The target is a protein containing a transmembrane helix, from an unclassified tailed phage of the class Caudoviricetes. The sequence used here may be just one domain of it.

Target sequence: MRTLVFITLLLNLTFQPHVVASTLTEDCKVRAETAKVLKMAYDKGLPKSQFLLVYQGSDEWNRSVRDIIHAIYRGDTDNVTASQLYDAVYSICLN

The site is mostly helical. It runs from a charge-rich stretch around Glu26 to Glu33, past Val37, Met40 and Lys44, to a largely hydrophobic patch that includes Leu53, Val54, Tyr55 and Trp61. The binder is a nanobody, numbered sequentially along its chain rather than by an antibody scheme.

Starting nanobody: QVQLVESGGGLVQAGGSLRLSCAASGSIDSLFSVGWYRQAPGKERELVAAIPIADGRTYYADSVKGRFTISRDNAKNTVYLQMNSLKPEDTAVYYCAALDKDTVEEYWGQGTQVTVSS

This is the structural model for those sequences.
Amino acid sequence: MRTLVFITLLLNLTFQPHVVASTLTEDCKVRAETAKVLKMAYDKGLPKSQFLLVYQGSDEWNRSVRDIIHAIYRGDTDNVTASQLYDAVYSICLN
Amino acid sequence: QVQLVESGGGLVQAGGSLRLSCAASGSIDSLFSVGWYRQAPGKERELVAAIPIADGRTYYADSVKGRFTISRDNAKNTVYLQMNSLKPEDTAVYYCAALDKDTVEEYWGQGTQVTVSS
């Protein structure tokens, strides 16, 4: 089973380009890097509340990051590595 | 390993201003985020302001919104906390902290005392 397809179905992610990014590629890298670091933090046992405090805004970016935080911390990504999550988020964002 | 060194603390009268600096020993581009925390005597440490490095957006605790500004100078590998309209309630030890984006290790500065007198 392809890991990308599985992650897409589990996370139910939708993306809009980040407003301050100069290109779609740069925005998608920012989103993928954010997901990767959050996954690594979860795997190391850092508390969810540490990140939810930062991403409290009402805009699309903050909402999308909170959705990723919640999906990771409820275990939706337990079957993938942080590098695999990066690749999946980047690929979804570009397509 | 990144070292963080705070400076700029001190004694100031209510209504005054201070600027804290957090100098990193390496490029701040290796960090996922940098934040300022504070701890008053008898209280838990709280996040005051943060800047996720890649996206450049900022967070502020409700108690400091409109008075404090976090910013960065990439050329100097330094993050600043400009504190205006200071109140006695802002009295605390202020800590700079960062999260490494490759290892997710936390780095902490030594802390700098801020004292706001009436």

Every structure and every gain or loss of binding described here comes from computation, with no measurement to confirm it. Each mutant is built on the best design so far, the incumbent, and compared with it. Substitutions are always in the nanobody.

## Mutant 1: p.Ala50His

Ala50, in CDR2, only grazes the target's Val54. Replacing it with histidine is predicted to be neutral, so the starting design remains the incumbent. His50 does rest against Val54, while the nanobody's Asp55 trades its packing on target Trp61 for Val30. The extra contact apparently brings no net gain.

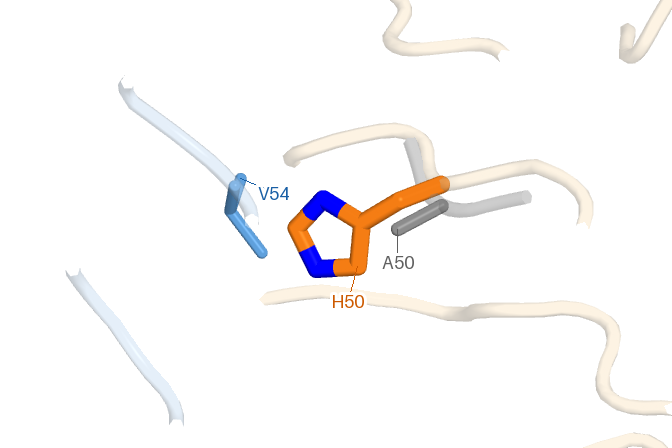
The p.Ala50His substitution beside target Val54, with the old side chain gray, the new one orange and target residues blue. Throughout, dashed lines are the polar contacts of just the one model drawn; the text goes by what most predictions agree on, which may be fewer bonds.

## Mutant 2: p.Asp55Trp

Asp55, in CDR2, hydrogen-bonds to the target's Trp61 and lies against it. With tryptophan here, predicted affinity falls sharply. The model finds no reliable binding pose, so there are no new contacts to read. The large ring may not fit, or the aspartate itself may be needed.

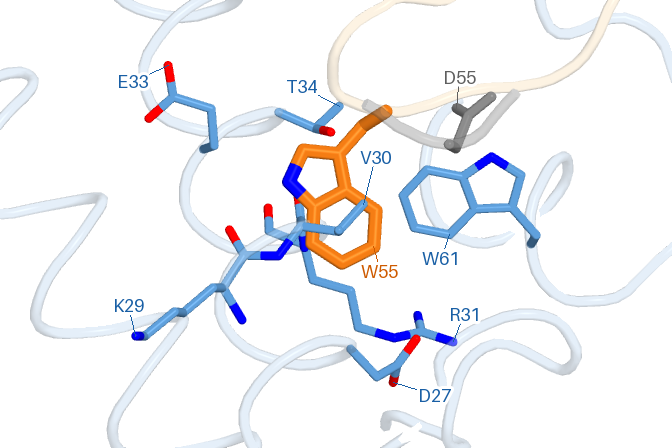
The p.Asp55Trp mutant laid onto the incumbent's pose, near target Val30, Thr34 and Trp61.

## Mutant 3: p.Ala54Arg and p.Asp102Asn

Ala54 in CDR2 brushes the target's Val30, and Asp102 in CDR3 brushes its Met40. Together the substitutions are predicted to be beneficial, and this mutant becomes the incumbent. Arg54 forms salt bridges with target Glu26 and Glu33 and packs against Val30 and Glu33, while Asn102 stays at the fringe of Met40. A long, positive side chain reaching an acidic patch is a plausible explanation, but the two substitutions are not tested separately.

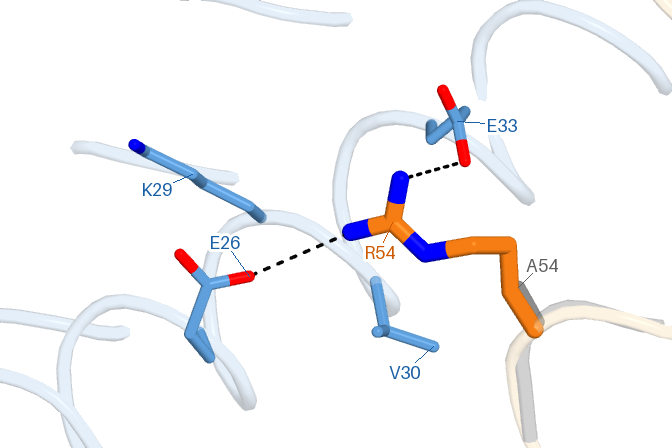
The p.Ala54Arg substitution among target Glu26, Lys29, Val30 and Glu33.

## Mutant 4: p.Asp55Asn

In the new incumbent, Asp55 rests on the target's Trp61. The change to asparagine is expected to reduce affinity greatly. Asn55 lies against target Val30 instead, and the nanobody's Ala50 loses its packing on Val54. Asparagine is almost the same size as aspartate, so bulk cannot explain both losses at this position. The carboxylate probably matters, though the contacts do not show why.

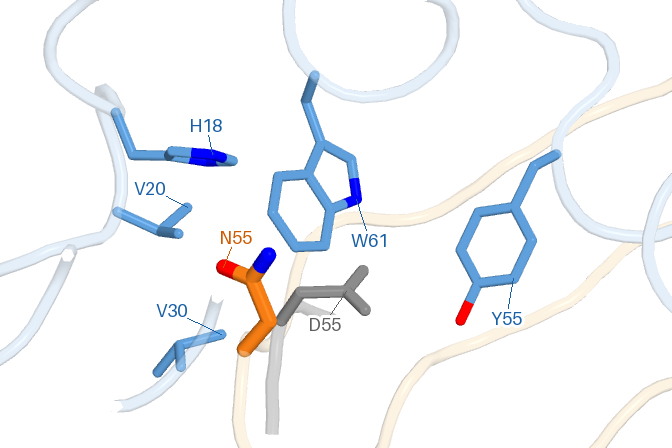
The p.Asp55Asn substitution with target Val30, Tyr55 and Trp61.

## Mutant 5: p.Arg54Trp and p.Tyr59Gly

Arg54 pairs with the target's Glu26 and Glu33, and Tyr59, also in CDR2, covers its Val54. By the model, this mutant is far less likely to bind. Trp54 still packs on target Val30 and Glu33 but cannot form salt bridges, and Gly59 hardly reaches Leu53, Val54 or Gln56. The nanobody shifts, losing other contacts that include the bridge from its Lys101 to target Glu33. Lost charge pairing, lost ring packing or both could be responsible.

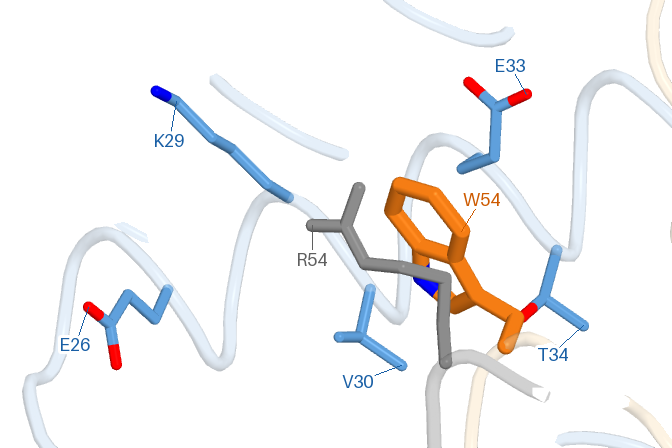
The p.Arg54Trp substitution near target Glu26, Val30 and Glu33.

## Mutant 6: p.Glu106Tyr

Glu106, in CDR3, hydrogen-bonds to the target's Gln50. Tyrosine in its place is predicted to be deleterious. The ring packs against Gln50 without making that bond, which suggests that this polar spot suits a glutamate better than a bulky aromatic.

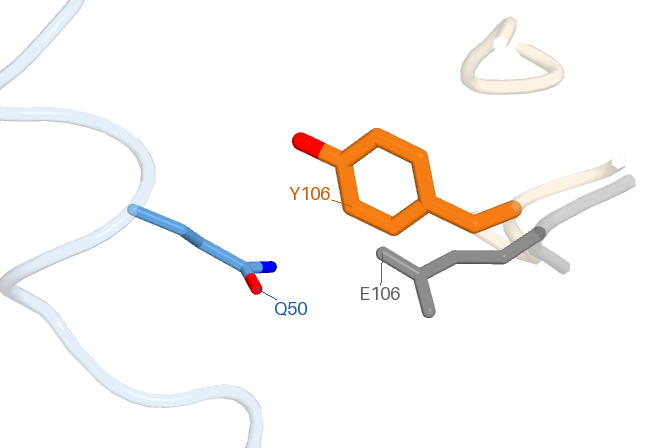
The p.Glu106Tyr substitution next to target Gln50.

## Mutant 7: p.Tyr59Met

Tyr59 sits against the target's Val54. Predicted affinity falls when methionine replaces it. Met59 keeps the Val54 contact, but the nanobody's Asp55 comes away from target Trp61. Being hydrophobic seems insufficient here: a broad, rigid ring may support the interface better than a flexible chain.

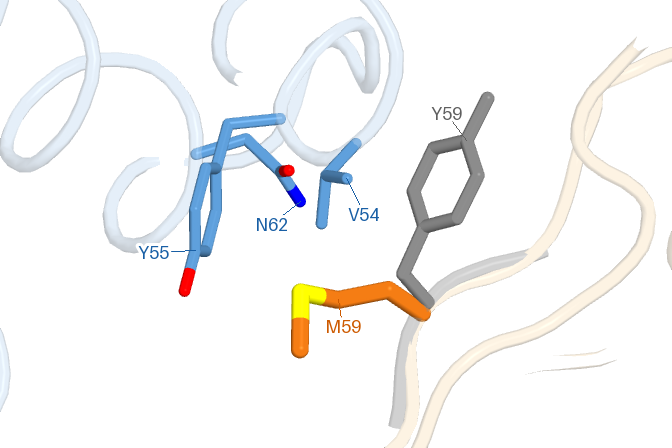
The p.Tyr59Met substitution near target Val54, Tyr55 and Asn62, with the incumbent laid onto the new pose.

## Mutant 8: p.Ser33Ala

Ser33, in CDR1, has no consistent contact with the target. Alanine here is predicted to be helpful, and the mutant takes over as incumbent. Ala33 makes no lasting contact either, and the nanobody loses both Ala50's packing on target Val54 and Glu106's hydrogen bond to Gln50. The contacts do not explain the gain, which might come from an effect on loop shape. They do suggest that the Gln50 bond is dispensable.

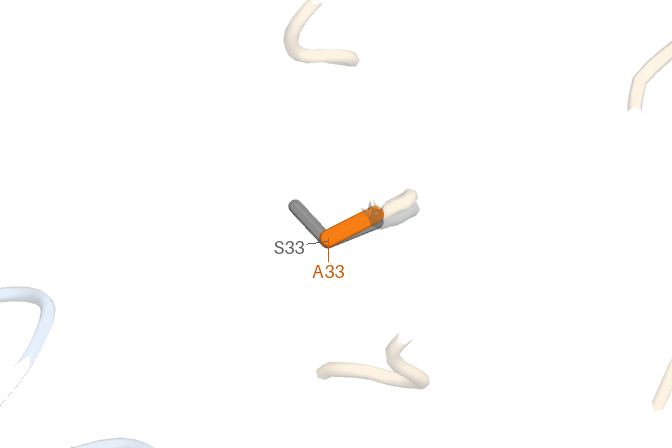
The p.Ser33Ala substitution, with no target residue close enough to be drawn.

## Mutant 9: p.Pro52Gln

Pro52, in CDR2, lies against the target's Val54 and Tyr55. Glutamine is expected to enhance affinity, making this the new incumbent. Gln52 hydrogen-bonds to target Thr34 and Tyr55. The nanobody's Phe32 gains packing on Glu33, and its Arg54 on Lys29, despite the like charge. Meanwhile its Asp55, Arg57 and Leu99 lose contacts with target Trp61, Asp59 and Phe51, respectively. The benefit could come from the new bonds, a longer reach or release from proline's backbone constraint.

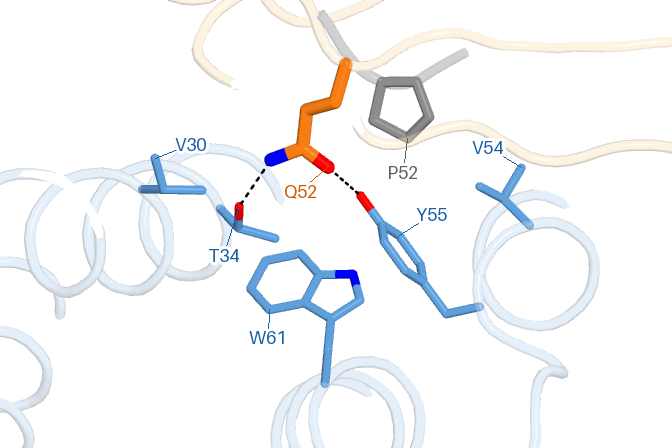
The p.Pro52Gln substitution with target Thr34, Val54 and Tyr55.

## Mutant 10: p.Gln52Phe

Gln52 holds the target's Thr34 and Tyr55 through hydrogen bonds. Exchanging it for phenylalanine is predicted to be harmless but no improvement, so glutamine stays. Phe52 packs on target Val54 and Tyr55. The nanobody's Phe32 leaves Glu33, and its Arg57 loses both a salt bridge with Asp27 and an unfavorable closeness to Arg31. Packing can apparently stand in for hydrogen bonding, so the advantage over proline may lie in reach or backbone freedom.

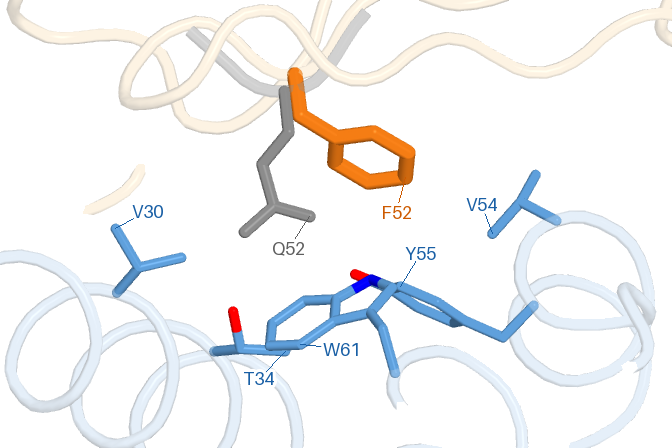
The p.Gln52Phe substitution with target Thr34, Val54 and Tyr55.

## Mutant 11: p.Arg54Gly and p.Asn102Asp

Arg54 bridges to the target's Glu26 and Glu33 and lies along Lys29 and Val30, while Asn102 just skims its Met40. The pair of substitutions is predicted to be harmful. Gly54 retains only a faint contact with Val30, and Asp102 skims Met40 as before. The visible loss is at position 54, although restoring a negative charge at 102 may contribute.

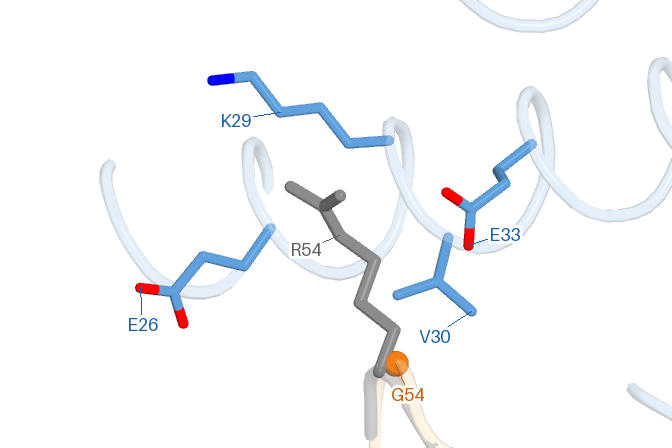
The p.Arg54Gly substitution near target Glu26, Lys29, Val30 and Glu33.

## Mutant 12: p.Tyr59Met and p.Leu99Val

Tyr59 now spans the target's Leu53, Val54 and Gln56, and Leu99 in CDR3 lightly touches its Val37 and Phe51. Predicted affinity drops steeply with both changed. Met59 packs on Val54 and Tyr55, and Val99 has no stable contact. The nanobody's framework residue Leu47 moves from target Leu53 to Val54, its Lys101 loses Glu33, and its Glu106 regains Gln50. Methionine alone was already unfavorable in an earlier incumbent, and shortening residue 99 may add to the cost.

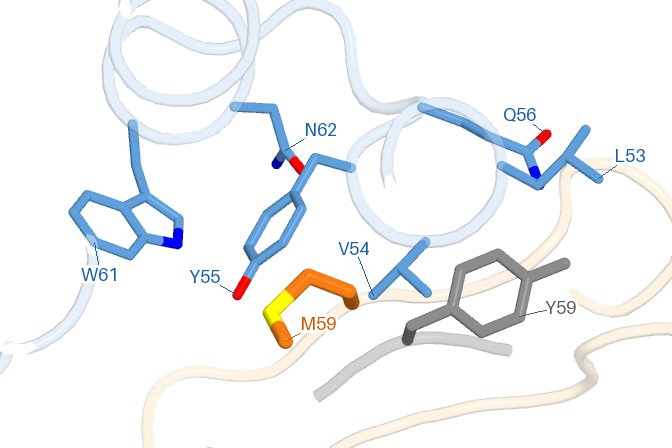
The p.Tyr59Met substitution near target Leu53, Val54, Tyr55 and Gln56.

## Mutant 13: p.Arg57Phe and p.Thr103Tyr

Arg57, in CDR2, forms a salt bridge with the target's Asp27, sits near Arg31 and packs on Trp61. Thr103, in CDR3, makes a backbone hydrogen bond to target Lys44. The model rates the mutant much less likely to bind and cannot place it with confidence. Removing a charge pair or adding bulk could each be the cause, and this mutant cannot separate them.

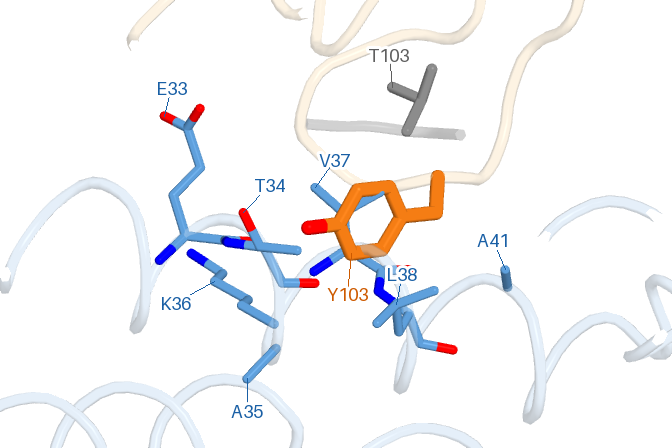
The p.Thr103Tyr substitution near target Val37, Leu38 and Ala41, with the mutant laid onto the incumbent's pose.

## Mutant 14: p.Arg54Tyr and p.Glu105Gln

Arg54 pairs with the target's Glu26 and Glu33, and Glu105 in CDR3 pairs with its Lys44. These substitutions are predicted to be strongly deleterious. Tyr54 only packs on Val30 and Glu33, and Gln105 finds no steady partner. The nanobody's Phe32 and Lys101 also lose target Glu33, while its Leu99 and Glu106 regain Phe51 and Gln50. Charge pairing disappears at both ends of the site, a likely cause that cannot be assigned to either substitution alone.

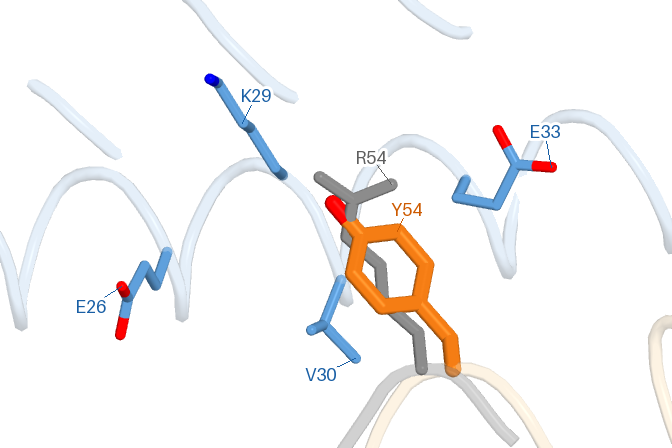
The p.Arg54Tyr substitution near target Glu26, Val30 and Glu33.

## Mutant 15: p.Thr103Tyr

Here only Thr103 changes, the residue whose backbone bonds to the target's Lys44. Tyrosine is expected to reduce affinity severely, and no dependable pose emerges. Since tyrosine has the same backbone groups, its ring probably crowds the target helix or distorts CDR3. This substitution could account for the result of mutant 13, leaving the effect of p.Arg57Phe unknown.

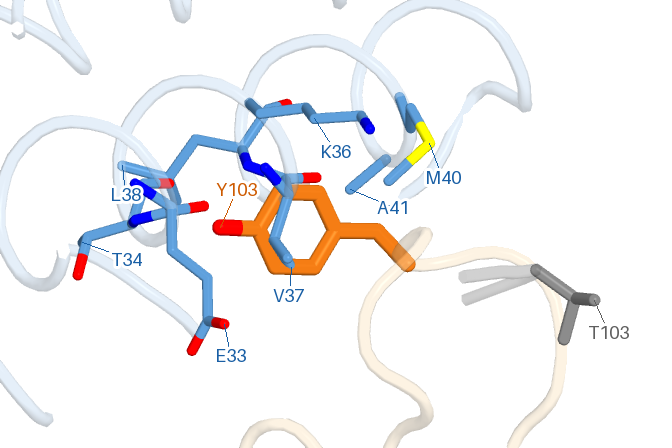
The p.Thr103Tyr mutant laid onto the incumbent's pose, near target Val37, Met40 and Ala41.

## Mutant 16: p.Phe32Ala and p.Glu105Leu

Phe32, in CDR1, lies across the target's Glu33, Thr34 and Val37, and Glu105 forms a salt bridge with its Lys44. Changing both is predicted to be very harmful, and the modelled placement becomes uncertain. Alanine cannot cover the helix as a ring does, and leucine cannot pair with lysine, so either loss might be decisive.

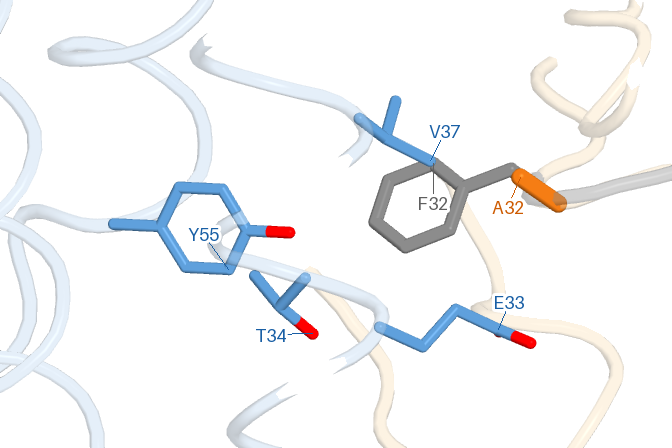
The p.Phe32Ala substitution near target Glu33, Thr34 and Val37, with the mutant laid onto the incumbent's pose.

## Mutant 17: p.Gln52Tyr and p.Asp55Asn

Gln52 hydrogen-bonds to the target's Thr34 and Tyr55, and Asp55 now rests on its Val30. Predicted affinity falls a long way, with no trustworthy pose to inspect. Asparagine at 55 was very costly by itself earlier, whereas phenylalanine at 52 was tolerated. That points to p.Asp55Asn, without ruling out an effect of the tyrosine.

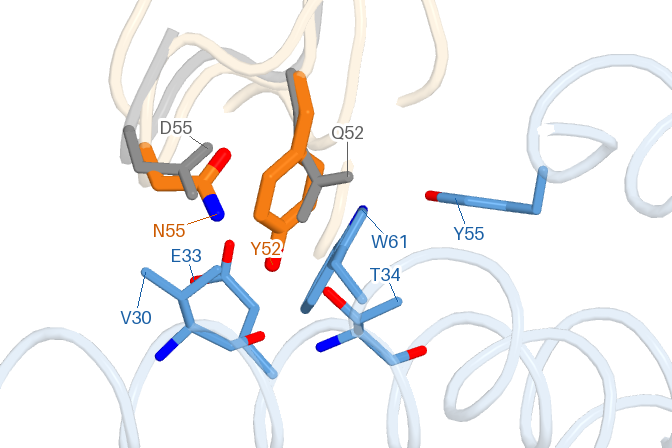
The p.Gln52Tyr and p.Asp55Asn mutant laid onto the incumbent's pose, near target Val30, Thr34, Tyr55 and Trp61.

## What the target wants from a binder

The best design overall is mutant 9, which carries p.Ser33Ala, p.Pro52Gln, p.Ala54Arg and p.Asp102Asn. It is predicted to bind far better than the starting nanobody, with a confidently modelled interface.

Final nanobody: QVQLVESGGGLVQAGGSLRLSCAASGSIDSLFAVGWYRQAPGKERELVAAIQIRDGRTYYADSVKGRFTISRDNAKNTVYLQMNSLKPEDTAVYYCAALDKNTVEEYWGQGTQVTVSS

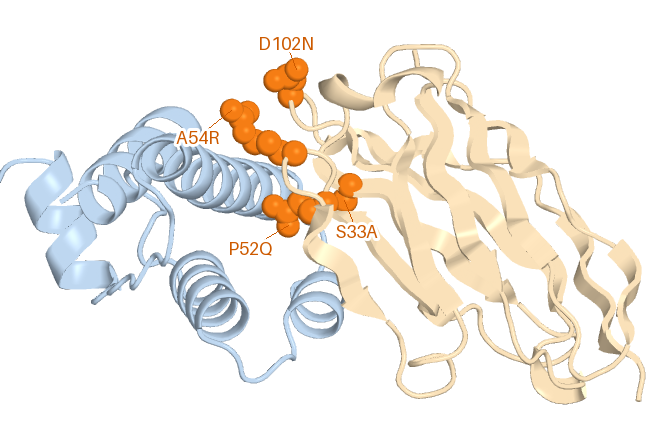
The final complex, with the target pale blue, the nanobody pale orange and the side chains that differ from the start as orange spheres.

The predictions favor a binder that complements the target's charges. Arg54 meets target Glu26 and Glu33, Lys101 meets Glu33, Arg57 meets Asp27, and Glu105 meets Lys44. Arginine at 54 has the most support, as every mutant that removes it fares worse, though always alongside a second substitution.

Around these charge pairs, the modelled interface relies on packing. The nanobody's Phe32 lies on the helix at target Thr34 and Val37, its Val104 on Met40 and Lys44, and its Tyr59 on Leu53 and Val54, where the ring does better than methionine. At nanobody position 52, a hydrogen-bonding glutamine or a packing phenylalanine serves about equally against target Tyr55. Alanine is favored over serine at position 33, for reasons the contacts do not reveal.

The predictions argue against replacing the nanobody's Asp55, even with the similar asparagine, and against tyrosine at 103 or 106. They also give no reason to enlarge Ala50 to histidine: an added contact does not by itself raise predicted affinity.